Client: What is the target, and where does the binder sit?

Consultant: It is centromere protein S from the cricket Gryllus longicercus. The site is a broad, largely hydrophobic surface formed by several helices and their connecting loops.

Client: Here is the target sequence: MENIDHEKKLKITCYKAVKNVCQETAKNMGLGMEKAATDLISELIWKKAKRIAEDLELFAKHAKRSTINADDIKLLVRHNEKLKEDLSKLAEEMKKARKSKKSNVATDNDFAEVDSL

And the starting design, a 93-residue minibinder: MKEEEEEEEEEEERELERIREDIEKKAEEKLRPLSDKFGDPLLAEAFIKVLAGALADAVVGVLFGDEDPLYDFDDEFRELFREVRKGNLEEEE

Backbone model:
């Protein structure tokens, strides 16, 4: 019951964003875009958003975790080399920010050593 | 004369890439609220960047007839997208 209302709210948000992007882009180019086309793009992007969330949850479950982590993100984007590089840079920036906040604590070693095994 | 055609094609390709980048940046901004439920900033950025790229590819494909951006979609989405492009160029009425 509550999940249906929350999902519907997210879907409306997604549709508004997609239609806004479609309409502004077409207007800036002096082109038109049919309502049917913007509606279908909205549906495609919403389905993509749901699939991404489901995949990430399945990846974490397969690893016997209840939380999504960086390994799941690497799986999600495994076929897009440009995006992998971008996200790797962001992950390094996040490590620096985490270190800056807790420079005296060595707890950040707990997670980084798992891949070395 | 032929050199002018090659220069125009190169300028068109640069302008299309600029347009794709603008669409992607706009899409990231407009889609950002969908990531509000993710507490992890890396997860939120990954989600939005993947989704914004897909939206930019779809918009370029519909407006310019470019099928290369559909590479990241699976077969079901690519078939639906082809139906959208056909309807956008032809009316169903």
């Amino acid at each position: 019951m509550e999940n249906i209302d929350h999902e519907k709210k997210l879907k409306i948000t997604c549709y508004k964003a997609v239609k806004n992007v479609c309409q502004e882009t077409a207007k800036n180019m002096g082109l038109g875009m049919e309502k049917a086309a913007t509606d279908l793009i909205s549906e495609l992007i919403w389905k993509k958003a749901k699939r991404i969330a489901e995949d990430l949850e399945l990846f974490a479950k397969h690893a016997k975790r209840s939380t999504i982590n960086a390994d799941d993100i690497k799986l999600l984007v495994r076929h897009n080399e440009k995006l992998k590089e971008d996200l790797s840079k962001l992950a390094e920036e996040m490590k620096k920010a985490r270190k800056s906040k807790k420079s005296n604590v060595a707890t950040d070693n707990d997670f980084a050593e798992v891949d070395s095994l | 004369m032929k050199e002018e055609e090659e220069e125009e094609e190169e300028e068109e390709e640069r302008e299309l890439e600029r347009i794709r980048e603008d669409i992607e940046k706009k899409a990231e901004e407009k889609l950002r609220p969908l990531s509000d439920k993710f507490g992890d900033p890396l997860l939120a950025e990954a989600f939005i960047k993947v989704l914004a790229g897909a939206l930019a590819d779809a918009v370029v494909g519909v407006l310019f007839g470019d099928e290369d951006p559909l590479y990241d979609f699976d077969d079901e989405f690519r078939e639906l997208f082809r139906e959208v492009r056909k309807g956008n160029l032809e009316e169903e009425e």

How do they meet?

Consultant: Binder helix 2 runs through the site, flanked by helices 1 and 3. All structures and binding outcomes here are computed, not measured. Each step edits the binder and is compared with the baseline, the best design so far.

Client: Is L42W/L51K/A58L a stronger or weaker binder than the start?

Consultant: Far weaker, by prediction. Binder Leu51 lay against target Ile45, Lys48 and Ala49; lysine keeps only Ala49. Trp42 adds target Ala70 and Leu58 adds target Ile45, but putting a charge in a hydrophobic patch probably costs more.

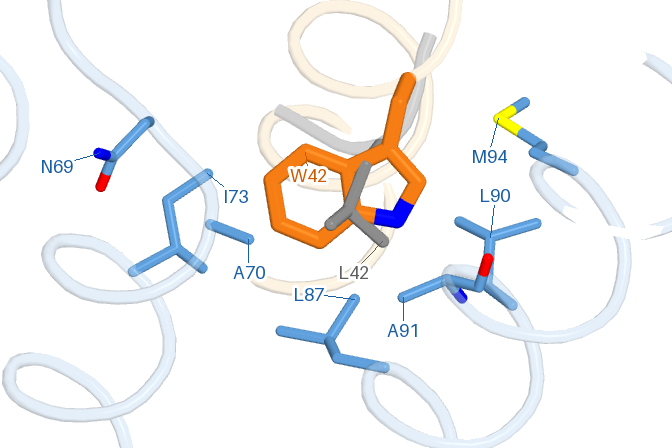
L42W beside target Ile73, Leu90 and Met94, with the old side chain gray, the new one orange and target residues blue. Here and below, any dashes link polar atoms that lie close in one sampled model; the discussion ignores those that don't recur across predictions.

Client: Would L31M/L51Y/N88L tighten or loosen the grip?

Consultant: Loosen it greatly, the model says. Binder Tyr51 hydrogen-bonds to the backbone of target Cys14, which Met31 also reaches, but leaves target Lys48 and Ala49. Leu88 cannot make asparagine's hydrogen bond to the target's Glu34 backbone. Position 51 may suit a compact aliphatic side chain.

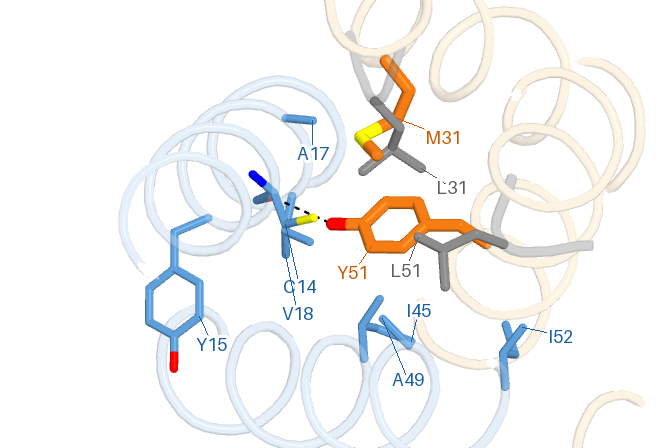
L51Y and L31M near target Cys14, Ala17, Val18 and Ile45.

Client: Does K26G/A46V/V62I strengthen the hold?

Consultant: No, predicted binding weakens. Gly26 loses the salt bridge to target Glu24, although binder Lys30 takes it over. Val46 keeps alanine's partners, and Ile62 adds target Ala37. The contacts explain little; glycine may destabilize helix 1.

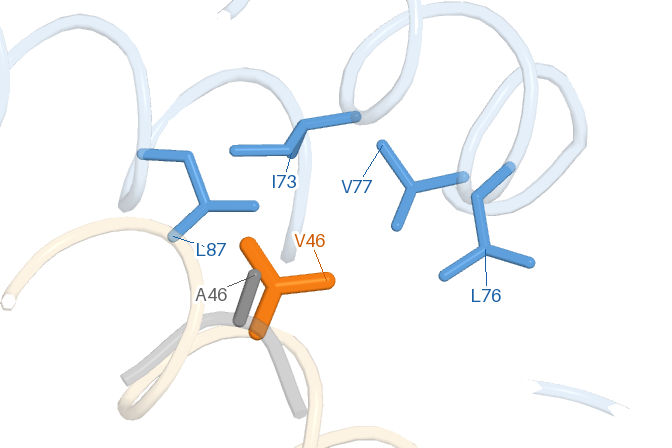
A46V facing target Ile73 and Leu87.

Client: Is K30T/L55V/V62F tighter or looser?

Consultant: Neither; predicted affinity about matches the baseline. Binder Thr30 gives up target Asn20 and Val21, and Val55 gives up target Val18, while Phe62 adds target Ala37. Gains and losses may cancel. The starting design stays.

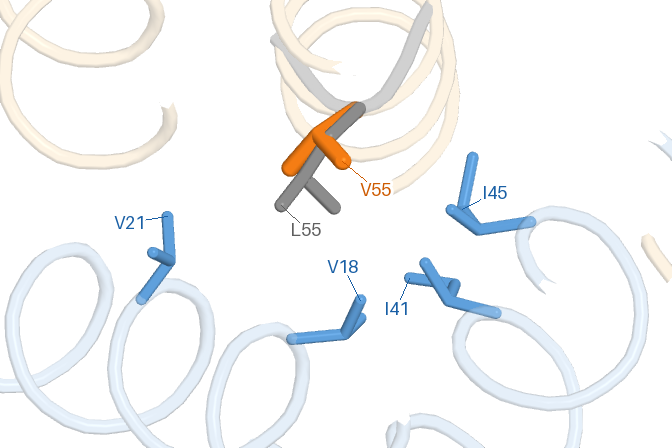
L55V among target Val18, Val21 and Ile45.

Client: Is E28R/L42E/N88F an upgrade or a downgrade?

Consultant: A predicted upgrade, and the new baseline. Binder Leu42 touched target Ile73, Leu90, Ala91 and Met94; Glu42 keeps Ala91, adds Ala70 and forms a salt bridge with Lys74. Binder Lys37 also pairs with target Glu57. Arg28 and Phe88 only graze the target, and the latter loses asparagine's hydrogen bond. The new charge pairs may help, but no edit is isolated.

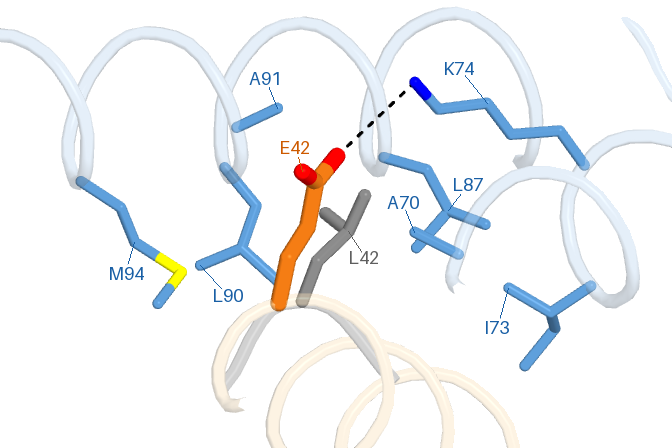
L42E near target Ala70, Lys74 and Ala91.

Client: Which describes L34F/K49R/A58N, stronger or weaker?

Consultant: Far weaker, as modelled. Binder Phe34 trades target Thr13 for Leu10 and Trp46, and binder Lys37 loses its salt bridge. Arg49 pairs with target Glu93 but leaves Asp86 and Leu87. Asn58 sets a polar amide against target Ile41, plausibly a poor match.

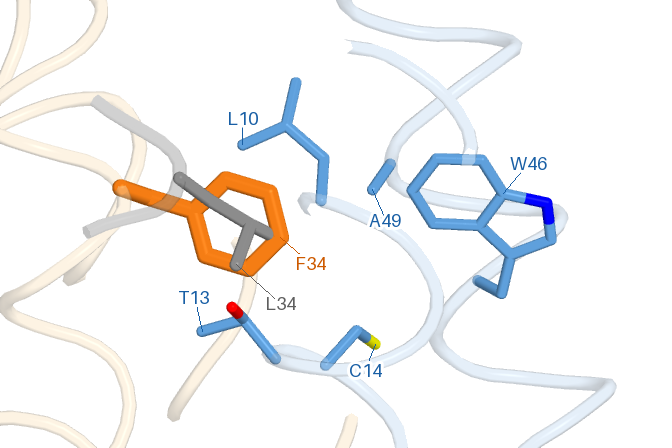
L34F near target Leu10, Cys14 and Trp46.

Client: What would K49Y/V50A/F73H do to the grip?

Consultant: It is predicted to loosen. Binder Phe73 nestled among target Lys48, Ile52, Leu76 and Leu83; histidine offers only a hydrogen bond to Lys48. Ala50 loses target Leu87, while Tyr49 trades target Asp86 for Leu83. Reduced hydrophobic burial is a likely cost.

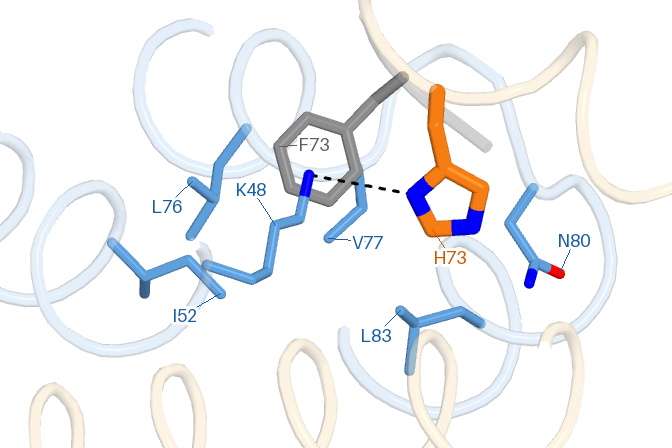
F73H beside target Lys48, Ile52, Leu76 and Leu83.

Client: Does P33Y/E42D/L63V strengthen binding?

Consultant: No, computed binding falls sharply, and the pose shifts. Binder Leu63 rested on target Ala26, Leu31 and Met33; the shorter valine has no steady partner. Tyr33 leaves target Thr13, and Asp42 pairs with target Arg98 instead of Lys74. With the binder displaced, cause and consequence are hard to separate.

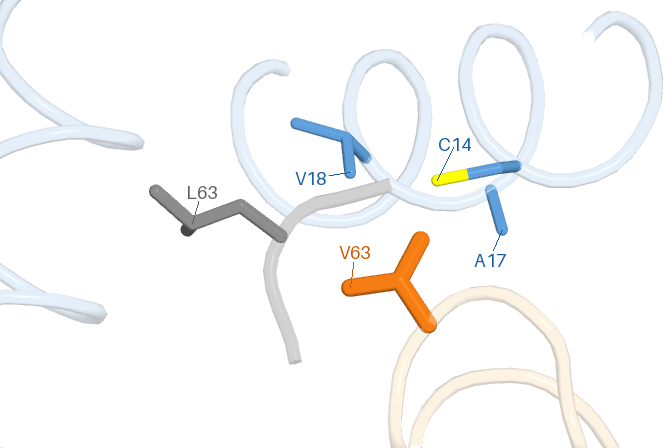
L63V with target Cys14, Ala17 and Val18, the old binder laid onto the new pose.

Client: Against the baseline, is L31I/P33E/E45R tighter or looser?

Consultant: Much looser in the prediction. Previously, binder Leu31 touched target Cys14 and Ala17, Pro33 touched Thr13, and Glu45 touched Leu90 and Met94. The variant has no reliable placement, so new contacts cannot explain the result.

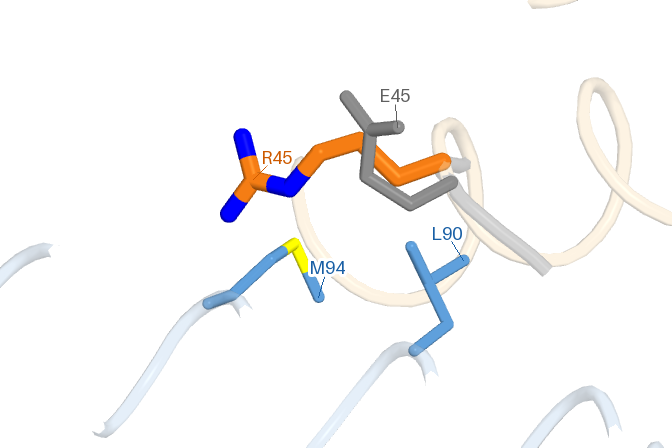
E45R with target Leu90 and Met94.

Client: And E42L/Y71E/F73Y, upgrade or downgrade?

Consultant: A predicted downgrade. Binder Leu42 regains its hydrophobic contacts but gives up target Lys74. Glu71 loses tyrosine's contact with target Leu83 and hydrogen bond to Asp86, whose charge may repel it. Tyr73 also disengages, perhaps because its hydroxyl suits that hydrophobic patch poorly.

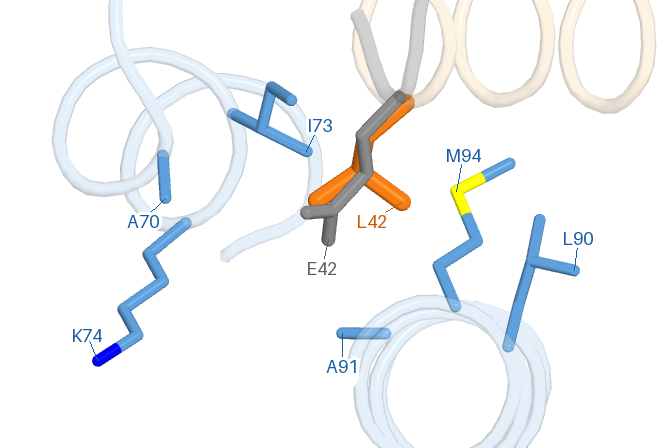
E42L near target Ile73, Lys74, Leu90 and Met94.

Client: Does L43V/F73W/E92N make a stronger or weaker binder?

Consultant: A stronger one, by prediction, so these edits carry forward. Binder Val43 keeps target Ile68, Asn69 and Ile73 but drops Ala70, while binder Phe38 gains target Leu56 and Ile68, possibly using the freed space. Trp73 retains target Lys48 and Leu83, though not Ile52 or Leu76. Asn92 removes a negative charge and brushes target Gly32. Binder Glu42 loses its salt bridge, so this gain does not need it.

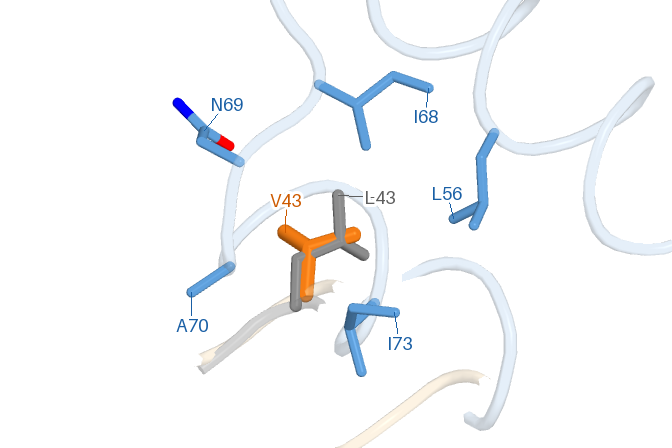
L43V among target Leu56, Ile68, Asn69 and Ile73.

Client: Would E42R/Y71M/E76I tighten things or loosen them?

Consultant: The model expects loosening. Binder Arg42 leaves target Ala70 for Met94 and sits near the like-charged Arg98. Met71 loses tyrosine's hold on target Lys82, Leu83 and Asp86, and Ile76 forfeits a salt bridge to target Arg51. Any of these could hurt.

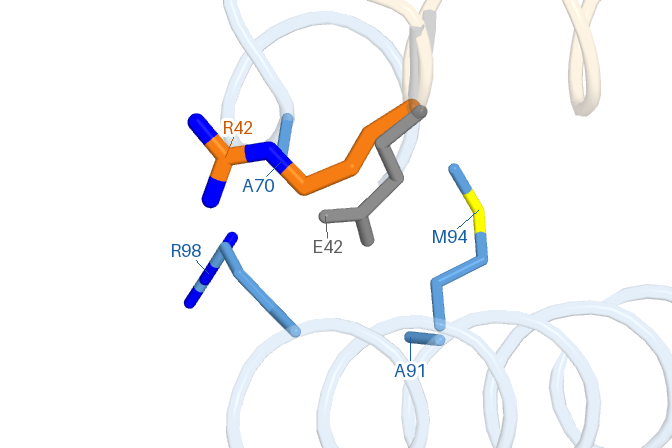
E42R near target Met94 and Arg98.

Client: Does L34E/E42L/F47M strengthen the hold?

Consultant: No, predicted binding gets much weaker. Binder Glu34 loses leucine's contacts with target Thr13 and Cys14, and nearby Pro33, Lys37 and Phe38 lose contacts too. Met47 keeps target Ala49 and Ile52, while Leu42 trades target Ala70 for Ala91, Met94 and Val114. A charge at 34 may unseat the end of helix 1.

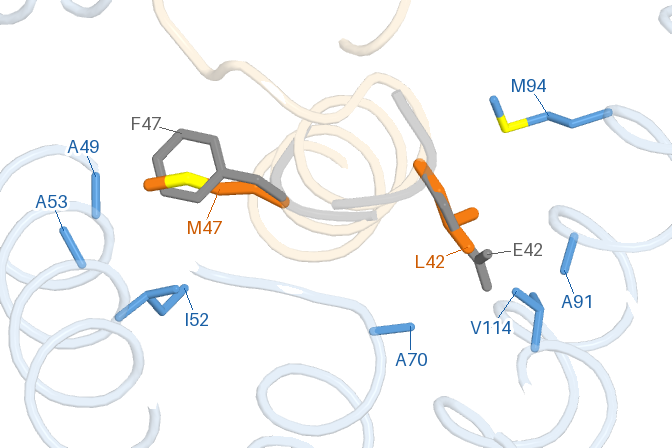
E42L and F47M with target Ala49, Ile52, Ala91 and Met94.

Client: Does L80R/F81V/F88N bind more tightly or more loosely?

Consultant: More tightly, as computed, and it becomes the baseline. Binder Phe88 only skimmed the target; the restored asparagine hydrogen-bonds to the backbone of target Gly32 and Glu34 and touches Ala37. Arg80 keeps leucine's contact with target Leu44, which Val81 grazes where phenylalanine had no steady partner. An amide suits exposed loop backbone, though the credit may be shared.

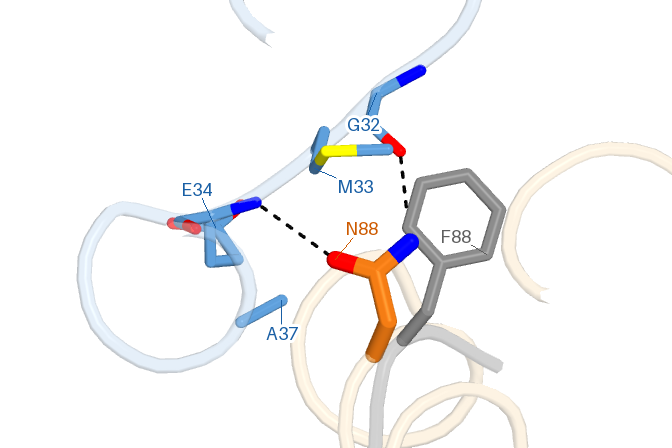
F88N beside target Gly32, Met33, Glu34 and Ala37.

Client: Is I23L/A27L/E91D an upgrade or a downgrade?

Consultant: A large predicted downgrade. Binder Leu23 moves from target Thr25 to Val21, where Leu27 now also presses, and binder Leu55 loses that same valine. Asp91 still touches target Glu34, without the close like-charge approach. Crowding around Val21 is one possible explanation.

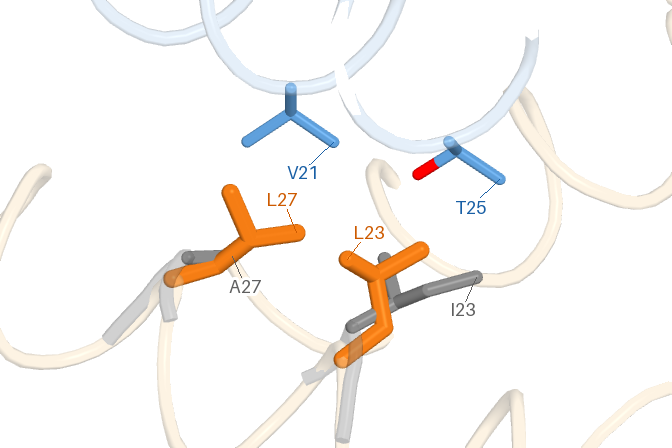
I23L and A27L near target Val21 and Thr25.

Client: Is I19V/V50I/F77E stronger or weaker than the baseline?

Consultant: Weaker, the prediction says. Binder Val19 keeps target Met29, and Ile50 adds target Ile52 and Leu87. Glu77 gains a salt bridge to target Arg51 but loses phenylalanine's contacts with Ile45 and Lys48, and binder Leu51 also leaves Ile45. The charge pair probably cannot repay the lost packing.

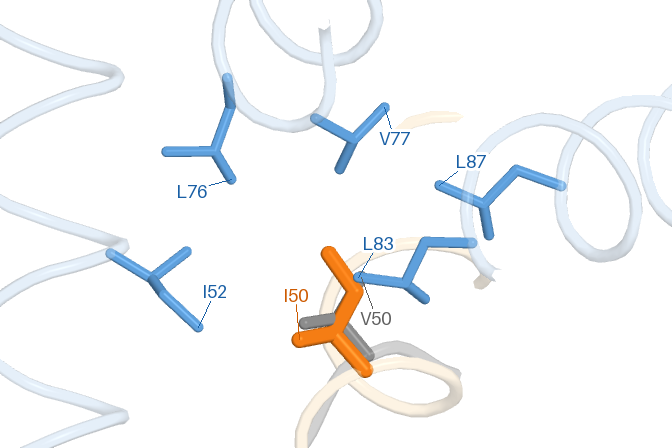
V50I among target Ile52, Leu83 and Leu87.

Client: Which design is best overall?

Consultant: The one from the L80R/F81V/F88N step, predicted to bind far better than the start, with a confidently modelled interface. It carries E28R/L42E/L43V/F73W/L80R/F81V/E92N, and position 88 is asparagine again.

Its sequence is: MKEEEEEEEEEEERELERIREDIEKKAREKLRPLSDKFGDPEVAEAFIKVLAGALADAVVGVLFGDEDPLYDWDDEFRERVREVRKGNLEENE

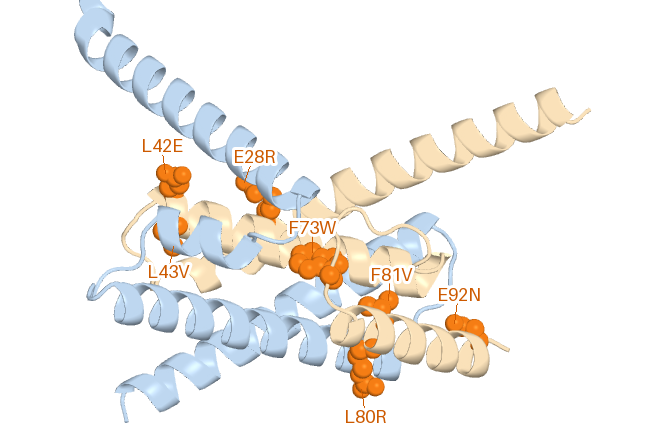
The final complex, with the target pale blue, the binder pale orange and side chains that differ from the start as orange spheres.

Client: So what does this target want from a binder?

Consultant: The predictions favor a hydrophobic core with polar contacts around it, although every edit came in a group, so single-position preferences are inferences. On binder helix 2, they favor Val43 by target Ile68 and Ile73, Phe47 on Ala49 and Ile52, Leu51 and Leu55 around Ile45, and Leu63 on Leu31 and Met33. Binder helix 1 contributes Ile23 against target Thr25, and leucines at 31 and 34 around Cys14.

Aromatics suit the following loop and helix 3: binder Tyr71 hydrogen-bonding to target Asp86, tryptophan or phenylalanine at 73 by Lys48 and Leu83, and Phe77 over Leu44 and Ile45. At the edges, binder Asn88 and Asn92 meet the backbone of the target's Gly32 to Glu34 loop, while binder Lys26 and Lys37 pair with target Glu24 and Glu57. Glutamate at binder position 42 appears in every improved design, yet ends without a steady contact, so its role is uncertain.

The predictions argue against charges at binder positions 34, 51 and 77, histidine or tyrosine at 73, replacing Tyr71, shortening Leu63, and extra bulk near target Val21. A new salt bridge or hydrogen bond often fails to compensate for the hydrophobic packing it displaces.